Side-chain swaps in an antibody Fv modelled against a bacterial alcohol dehydrogenase-like protein

The target was a bacterial Fe-containing alcohol dehydrogenase-like C-terminal domain-containing protein.

Target sequence, possibly a single domain of that protein: MFSIPHGVICACLLPHVMEVNVKALQRIGTLEFLSRYDEVARLLTGKPDAGATHGIDWIHDLCNALDVAPLFEFGITEAHFPEMIAGAKRASSMKGNPVELTDEELMEILRKAV

Starting Fv, with its heavy chain (HC) and light chain (LC) each numbered sequentially: VH: EVKLLESGGGLVQPGGSLKLSCAASGFDVGRYYMNWVRQAPGKGLEWIGEIQRYRPSANYTPSLKDKFIISRDNAKNTLYLQMIKVRSEDTALYYCVRKDWELDLFDSWGQGTLVTVSA VL: QAVVTQESALTTSPGETVTLTCRSSTGAVTTINYANWVQEKPDHLFTGLIGGTSNRLPGVPARFSGSLIGDKAALTITGAQTEDEAIYFCALDYEGLWVFGGGTKLTVL

Predicted complex (target, then binder):
Amino acid sequence: MFSIPHGVICACLLPHVMEVNVKALQRIGTLEFLSRYDEVARLLTGKPDAGATHGIDWIHDLCNALDVAPLFEFGITEAHFPEMIAGAKRASSMKGNPVELTDEELMEILRKAV
Amino acid sequence: EVKLLESGGGLVQPGGSLKLSCAASGFDVGRYYMNWVRQAPGKGLEWIGEIQRYRPSANYTPSLKDKFIISRDNAKNTLYLQMIKVRSEDTALYYCVRKDWELDLFDSWGQGTLVTVSA
Amino acid sequence: QAVVTQESALTTSPGETVTLTCRSSTGAVTTINYANWVQEKPDHLFTGLIGGTSNRLPGVPARFSGSLIGDKAALTITGAQTEDEAIYFCALDYEGLWVFGGGTKLTVL
């Protein structure tokens, strides 16, 4: 679709994917996966009382420190989103996501990352 | 302990410009979705726009898009609203509002600063 | 452009349950609209109550709850109190663009 390295796209999306996943998991009440986000947060921050929010903020801080650019700077606009969502739904890595996201939730991720 | 304090309101002539400030304390303004909302005399609330957390991009009510610019200065922990070519219908109390991303909730409201546009 | 509609006024009594509603001109309100409820008291004192349809802000009394009822968002006050007399605004998110309703004046007699 674009000549952008896969790792760069993943870095742009990561904090936004985590936010949308946490909200979706809270909505459906899946405590096991929410507790894993809390565990990741404690590992990232080194703080025993950290929750998912602190881990996500830590990732945002890291992305800023590394100067990770938003999707817009790679020429991605809202016009590209339907094709990107269709491609993401076909990708085998989507099956590893802890929750099945709706098209609207996938759009939200892209809108926040652009 | 979260506090939002708007300032910079006052009397302005039609066609003038004005820049409002919102001093934040108790949190980092760059870590939150920040909003401007206004209330004209005797009217309800109108959402003006929201600036992203960690990034300078903002979304605006379409009819207000070219009239207002939302920005922030993380070093001063301050949110701004630049008003361009104001008109009488821009007379309102202007509120700085924080939104929590996890709750999706407008959780902290400032006291408002009054802008009066008068010929 | 989307229009958000609320009852202009409602009257209740202390101890009664009252439900305020929030309707979208574009269709059914769902969780993607992240419905918010905000209380206004004199003079222009705004307090967030509910966000994301049903998430109550810590410190807000448990008698306030948010939900979806039919095609609308709803704020339910279970066991209304005299201090709940206020104007209540809802707001809906339309893909990053927020729209406030006109507000409901709640009177508690």

All structures and binding effects described here were computed, and only experiments could confirm them.

Round 1. The swap LC E95W, in CDR-L3, reduced predicted binding relative to the starting design. The glutamate had only grazed target R111, whereas the tryptophan lay against target E104, M107 and R111 and hydrogen-bonded to R111 through the backbone. Elsewhere, HC Y33 gained a hydrogen bond to target E19, HC Q52 settled against target K112 and LC I32 against target E105, while HC R55 lost its hydrogen bond to the K112 backbone. The bulky ring may have shifted the Fv unfavorably, although the contacts gave no clear cause. The starting design remained the parent, the running best on which the next swap was made.

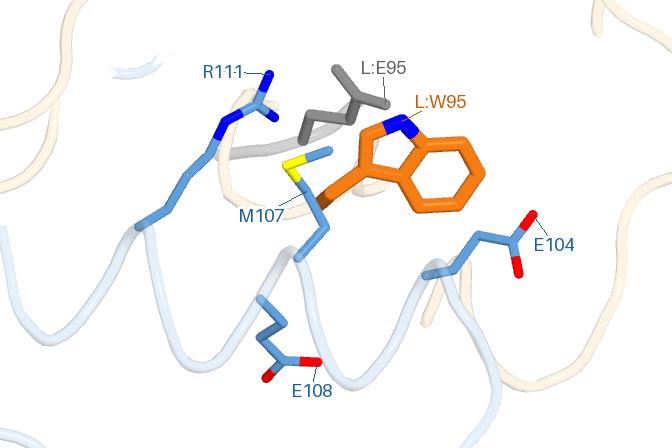
LC E95W beside target E104, M107, E108 and R111, with the old side chain in gray, the new one in orange and the target residues in blue. Only one of the repeated predictions is pictured each time, with dashes for its possible hydrogen bonds; a bond that most other predictions lack is treated as absent in the text.

Round 2. With HC R53V, in CDR-H2, the design came out far behind the parent in the prediction. The arginine had formed salt bridges with E19 and D57, acidic residues on the target's helices. Valine is short and uncharged and could offer no equivalent, and the variant could not be placed on the target with confidence. This suggested that the arginine helped to fix the orientation of the whole Fv, and it was retained.

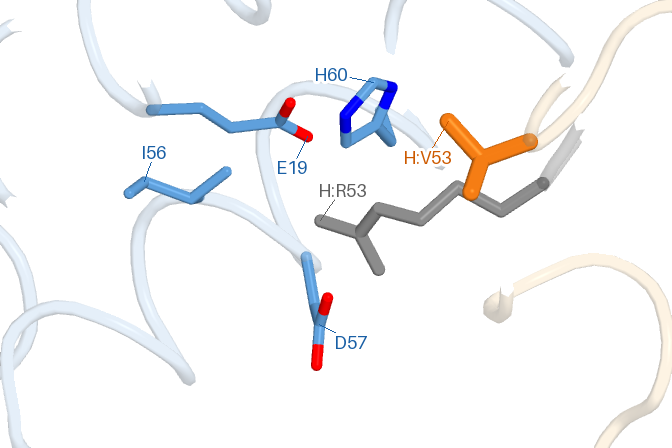
HC R53V with target E19, I56, D57 and H60.

Round 3. Predicted binding was improved by HC D104E, in CDR-H3. The aspartate had formed a salt bridge with target K23. Glutamate preserved that pairing and also reached target K112, while the nearby HC E102 came to rest against target V22. The extra methylene probably gave the carboxylate better access to the lysines, enough to outweigh its new proximity to the like charge of target E108. This variant became the parent.

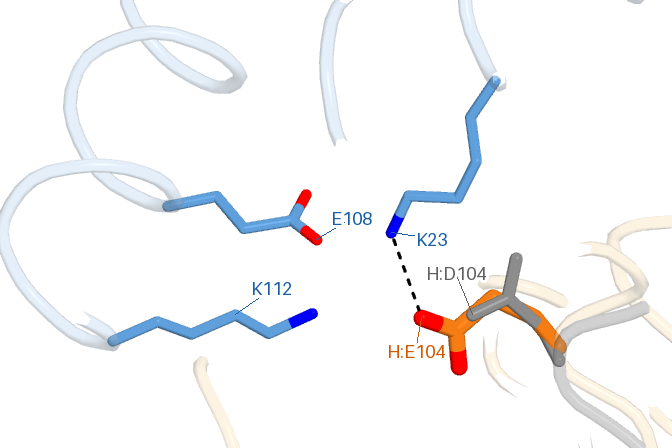
HC D104E with target K23, E108 and K112.

Round 4. HC R53F sharply reduced predicted binding. The salt bridges from arginine to target E19 and D57 were no longer possible, and no reliable bound arrangement emerged. Phenylalanine restored much of the bulk that valine had lacked, so size alone seemed insufficient here. An uncharged ring is a poor partner for carboxylates, and the parent kept its arginine.

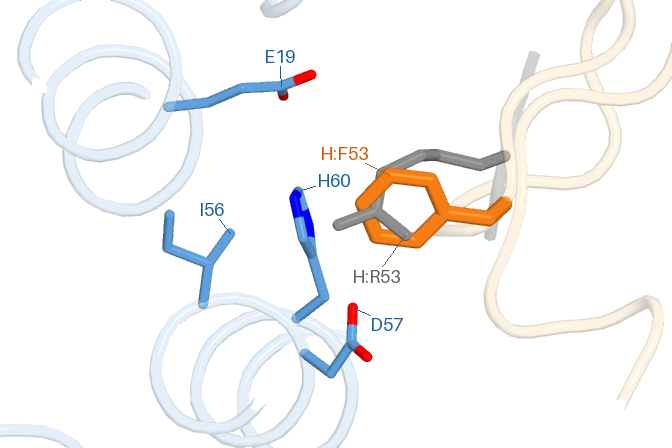
HC R53F shown with target residues E19, I56, D57 and H60.

Round 5. The swap HC Y54L, in CDR-H2, left predicted binding essentially unchanged. In the parent, the tyrosine lay against target D57 and H60 and hydrogen-bonded to D57. Leucine kept the packing, gave up that bond and acquired a backbone hydrogen bond with target N64. The loss and the gain may have offset each other, and an aliphatic side chain appeared adequate on this helical surface. The swap was not carried forward.

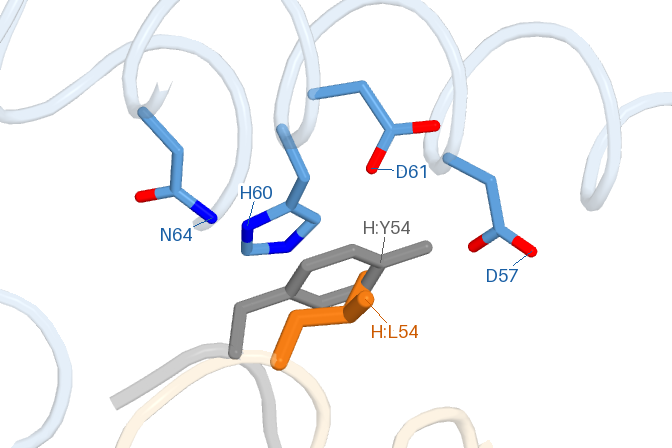
HC Y54L with target D57, H60, D61 and N64.

Round 6. A design carrying HC R53I fell far behind in the prediction. Like valine and phenylalanine, isoleucine had no charge with which to replace the arginine's pairing with target E19 and D57, and the position of the Fv again became uncertain. The slightly longer branched side chain brought no rescue, which reinforced the inference that hydrophobic bulk could not substitute for these salt bridges. The parent stood.

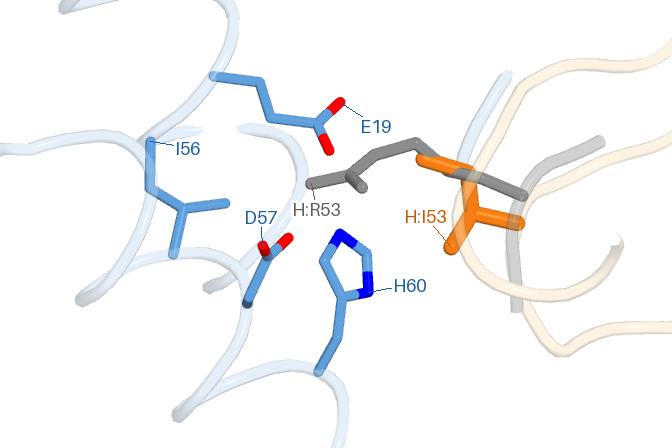
HC R53I alongside target E19, I56, D57 and H60.

Round 7. HC R53V was tried again, now on the parent containing HC D104E, and predicted binding was once more greatly reduced. Without the arginine's links to target E19 and D57, the model found no convincing way to seat the Fv. The more favorable CDR-H3 evidently could not compensate for this loss in CDR-H2, and the swap was discarded.

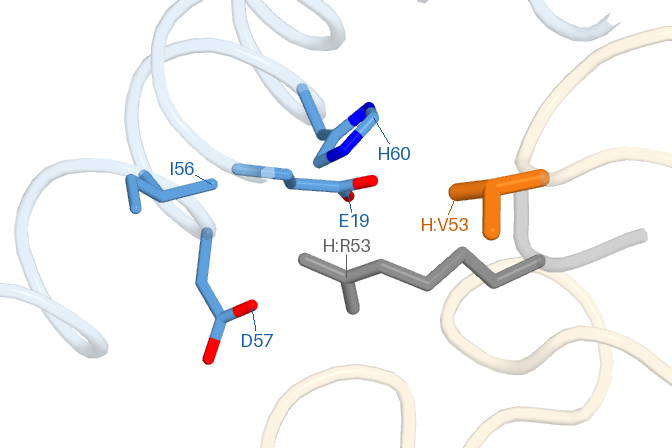
HC R53V in the design carrying HC D104E, with target E19, I56, D57 and H60.

Round 8. LC Y34F, in CDR-L1, came out behind the parent in the prediction. The tyrosine had both rested against target E108 and hydrogen-bonded to it, whereas phenylalanine kept only the packing. Because these side chains differ by just a hydroxyl, the lost hydrogen bond was the likely cause. A carboxylate is a strong acceptor, and covering one without supplying a donor tends to be costly. Tyrosine stayed in place.

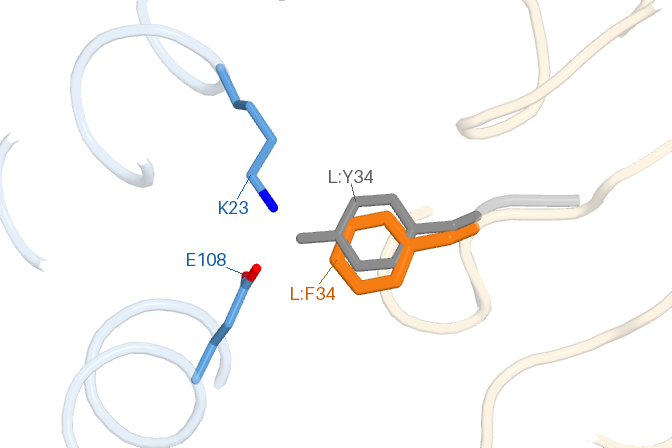
LC Y34F with target K23 and E108.

Round 9. Predicted binding was about the same after HC Y33L, in CDR-H1. The tyrosine had made only glancing contact with target E19 and K112, and leucine made no consistent contact with the target. Meanwhile, HC R55 gained packing against target A113, and HC E104 lost its salt bridge to target K112. Neither the tyrosine nor that bridge therefore seemed essential, although the new packing could have masked a small loss. The parent was kept.

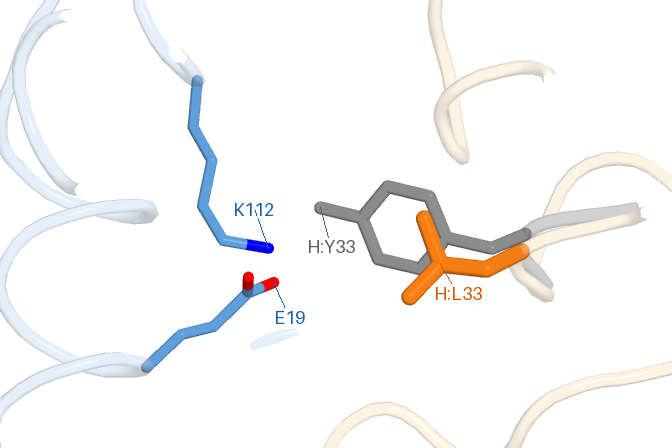
HC Y33L with target E19 and K112.

Round 10. Introducing LC T31R into CDR-L1 made no appreciable difference to predicted binding. Threonine had leaned against target R27, and arginine did the same without forming any new polar interaction. Bringing positive charges together might have been expected to carry a penalty, but a long, flexible side chain can turn its charged tip toward solvent, which may explain the tolerance. The threonine was retained.

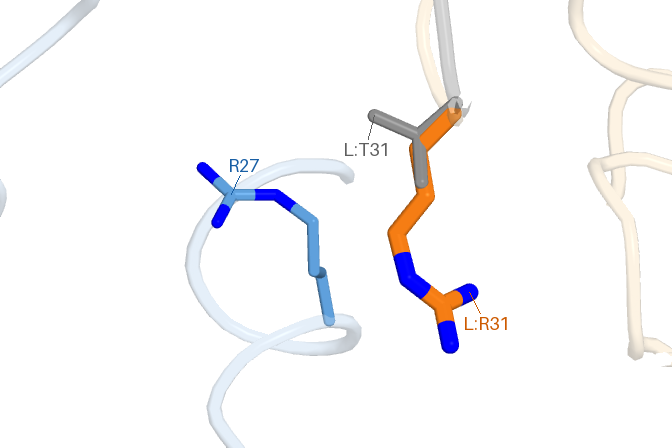
LC T31R with target R27.

Round 11. HC Y54F came out ahead of the parent in the prediction. Phenylalanine maintained the tyrosine's packing on target D57 and H60, lacked its hydrogen bond to D57 and gained a backbone hydrogen bond with target N64. Leucine had made the same contacts without any benefit, so the N64 bond alone could not account for the result. Possibly a flat aromatic ring fitted against H60 better than leucine did, and settled more easily without a hydroxyl to accommodate. In contrast to LC Y34, this tyrosine's hydrogen bond to a carboxylate was dispensable. The swap joined HC D104E in the new parent.

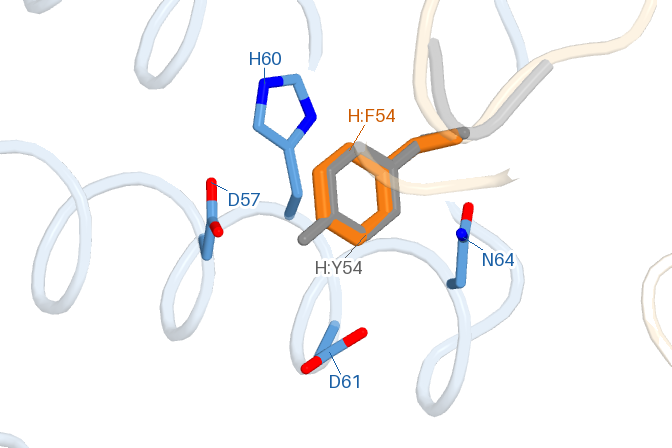
HC Y54F with target D57, H60, D61 and N64.

Round 12. With LC E95G, predicted binding was effectively unchanged. In the current parent, the glutamate packed against target R111 and shared a backbone hydrogen bond with it, while glycine only brushed that residue. These contacts thus appeared to contribute little. Taken with the tryptophan of round 1, the result suggested that this position could lose its side chain more readily than it could accept a large ring. The parent kept its glutamate.

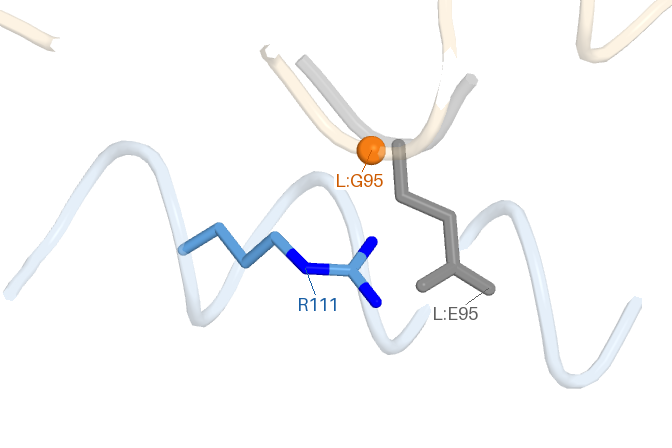
LC E95G with target R111.

Round 13. The swap HC Y33H improved predicted binding. Tyrosine had been in marginal contact with target E19 and K112, and histidine remained in marginal contact with K112 alone, so direct contacts did not explain the gain. Since leucine had been neutral here, simply removing the tyrosine was unlikely to be the reason. A compact, polar ring may have better suited the charged surroundings or the shape of the neighboring loops. The histidine was carried forward into the parent.

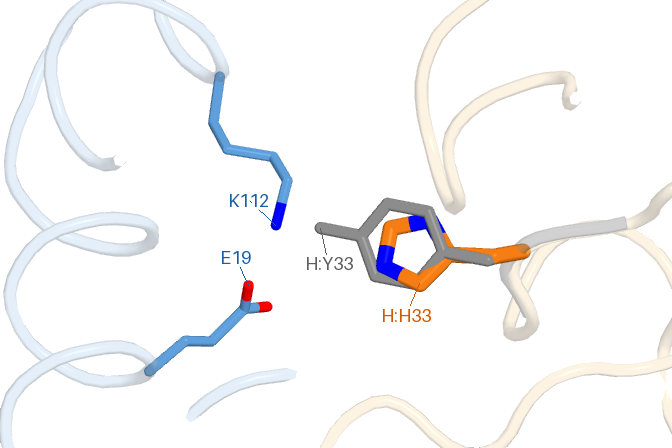
HC Y33H with target E19 and K112.

Round 14. HC W101L, in CDR-H3, caused a large reduction in predicted binding. The tryptophan had spread across target E19, V22, K23, T53 and I56 and hydrogen-bonded to T53. Leucine reached only E19 and T53 and could not supply that bond. The neighboring HC E102 gained a hydrogen bond to the backbone of target T53, but this did not make up the difference. The patch probably required the broad face of the indole, perhaps together with its NH donor, and the swap was rejected.

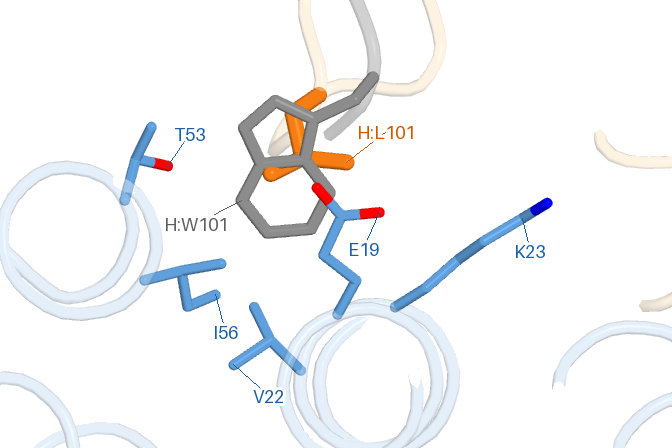
HC W101L with target E19, V22, K23, T53 and I56.

The best design overall was the parent established in round 13, which combined HC D104E, HC Y54F and HC Y33H. It came out far ahead of the starting design in the prediction, and its interface was modelled with confidence.

Final Fv sequences: VH: EVKLLESGGGLVQPGGSLKLSCAASGFDVGRYHMNWVRQAPGKGLEWIGEIQRFRPSANYTPSLKDKFIISRDNAKNTLYLQMIKVRSEDTALYYCVRKDWELELFDSWGQGTLVTVSA VL: QAVVTQESALTTSPGETVTLTCRSSTGAVTTINYANWVQEKPDHLFTGLIGGTSNRLPGVPARFSGSLIGDKAALTITGAQTEDEAIYFCALDYEGLWVFGGGTKLTVL

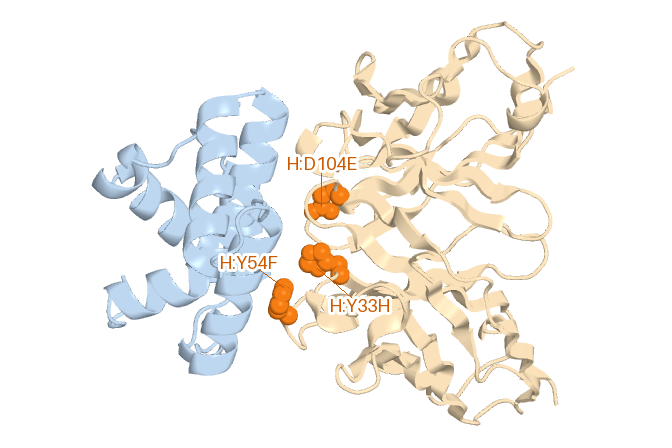
The whole final complex, with the target in pale blue, the Fv in pale orange and the side chains that differ from the starting design as orange spheres.

For this largely helical, highly charged site, the predictions favored an interface built around HC R53 and HC W101. The first supplied a long, positively charged side chain to target E19 and D57, and the second a broad aromatic surface over target V22, T53, I56 and their neighbors. Around these, the preferred residues were a hydroxyl-bearing ring at LC 34 for target E108, phenylalanine at HC 54 against target D57 and H60, and histidine at HC 33, for reasons that remained unclear. Glutamate was favored over aspartate at HC 104, where the salt bridge to target K23 persisted in the final design and the one to K112 did not.

The final model also paired HC R31 with target D57 and D61, and HC E102 with target Q26 and T53, while HC Q52 hydrogen-bonded to the backbone of target K112 and HC R55 to that of K112, A113 and V114. These positions were never varied, so their importance was untested. The predictions argued most strongly against hydrophobic replacements for HC R53 and against shrinking HC W101 to leucine. They also disfavored removing the hydroxyl of LC Y34 and placing tryptophan at LC 95, where additional contact with the target did not translate into better predicted binding.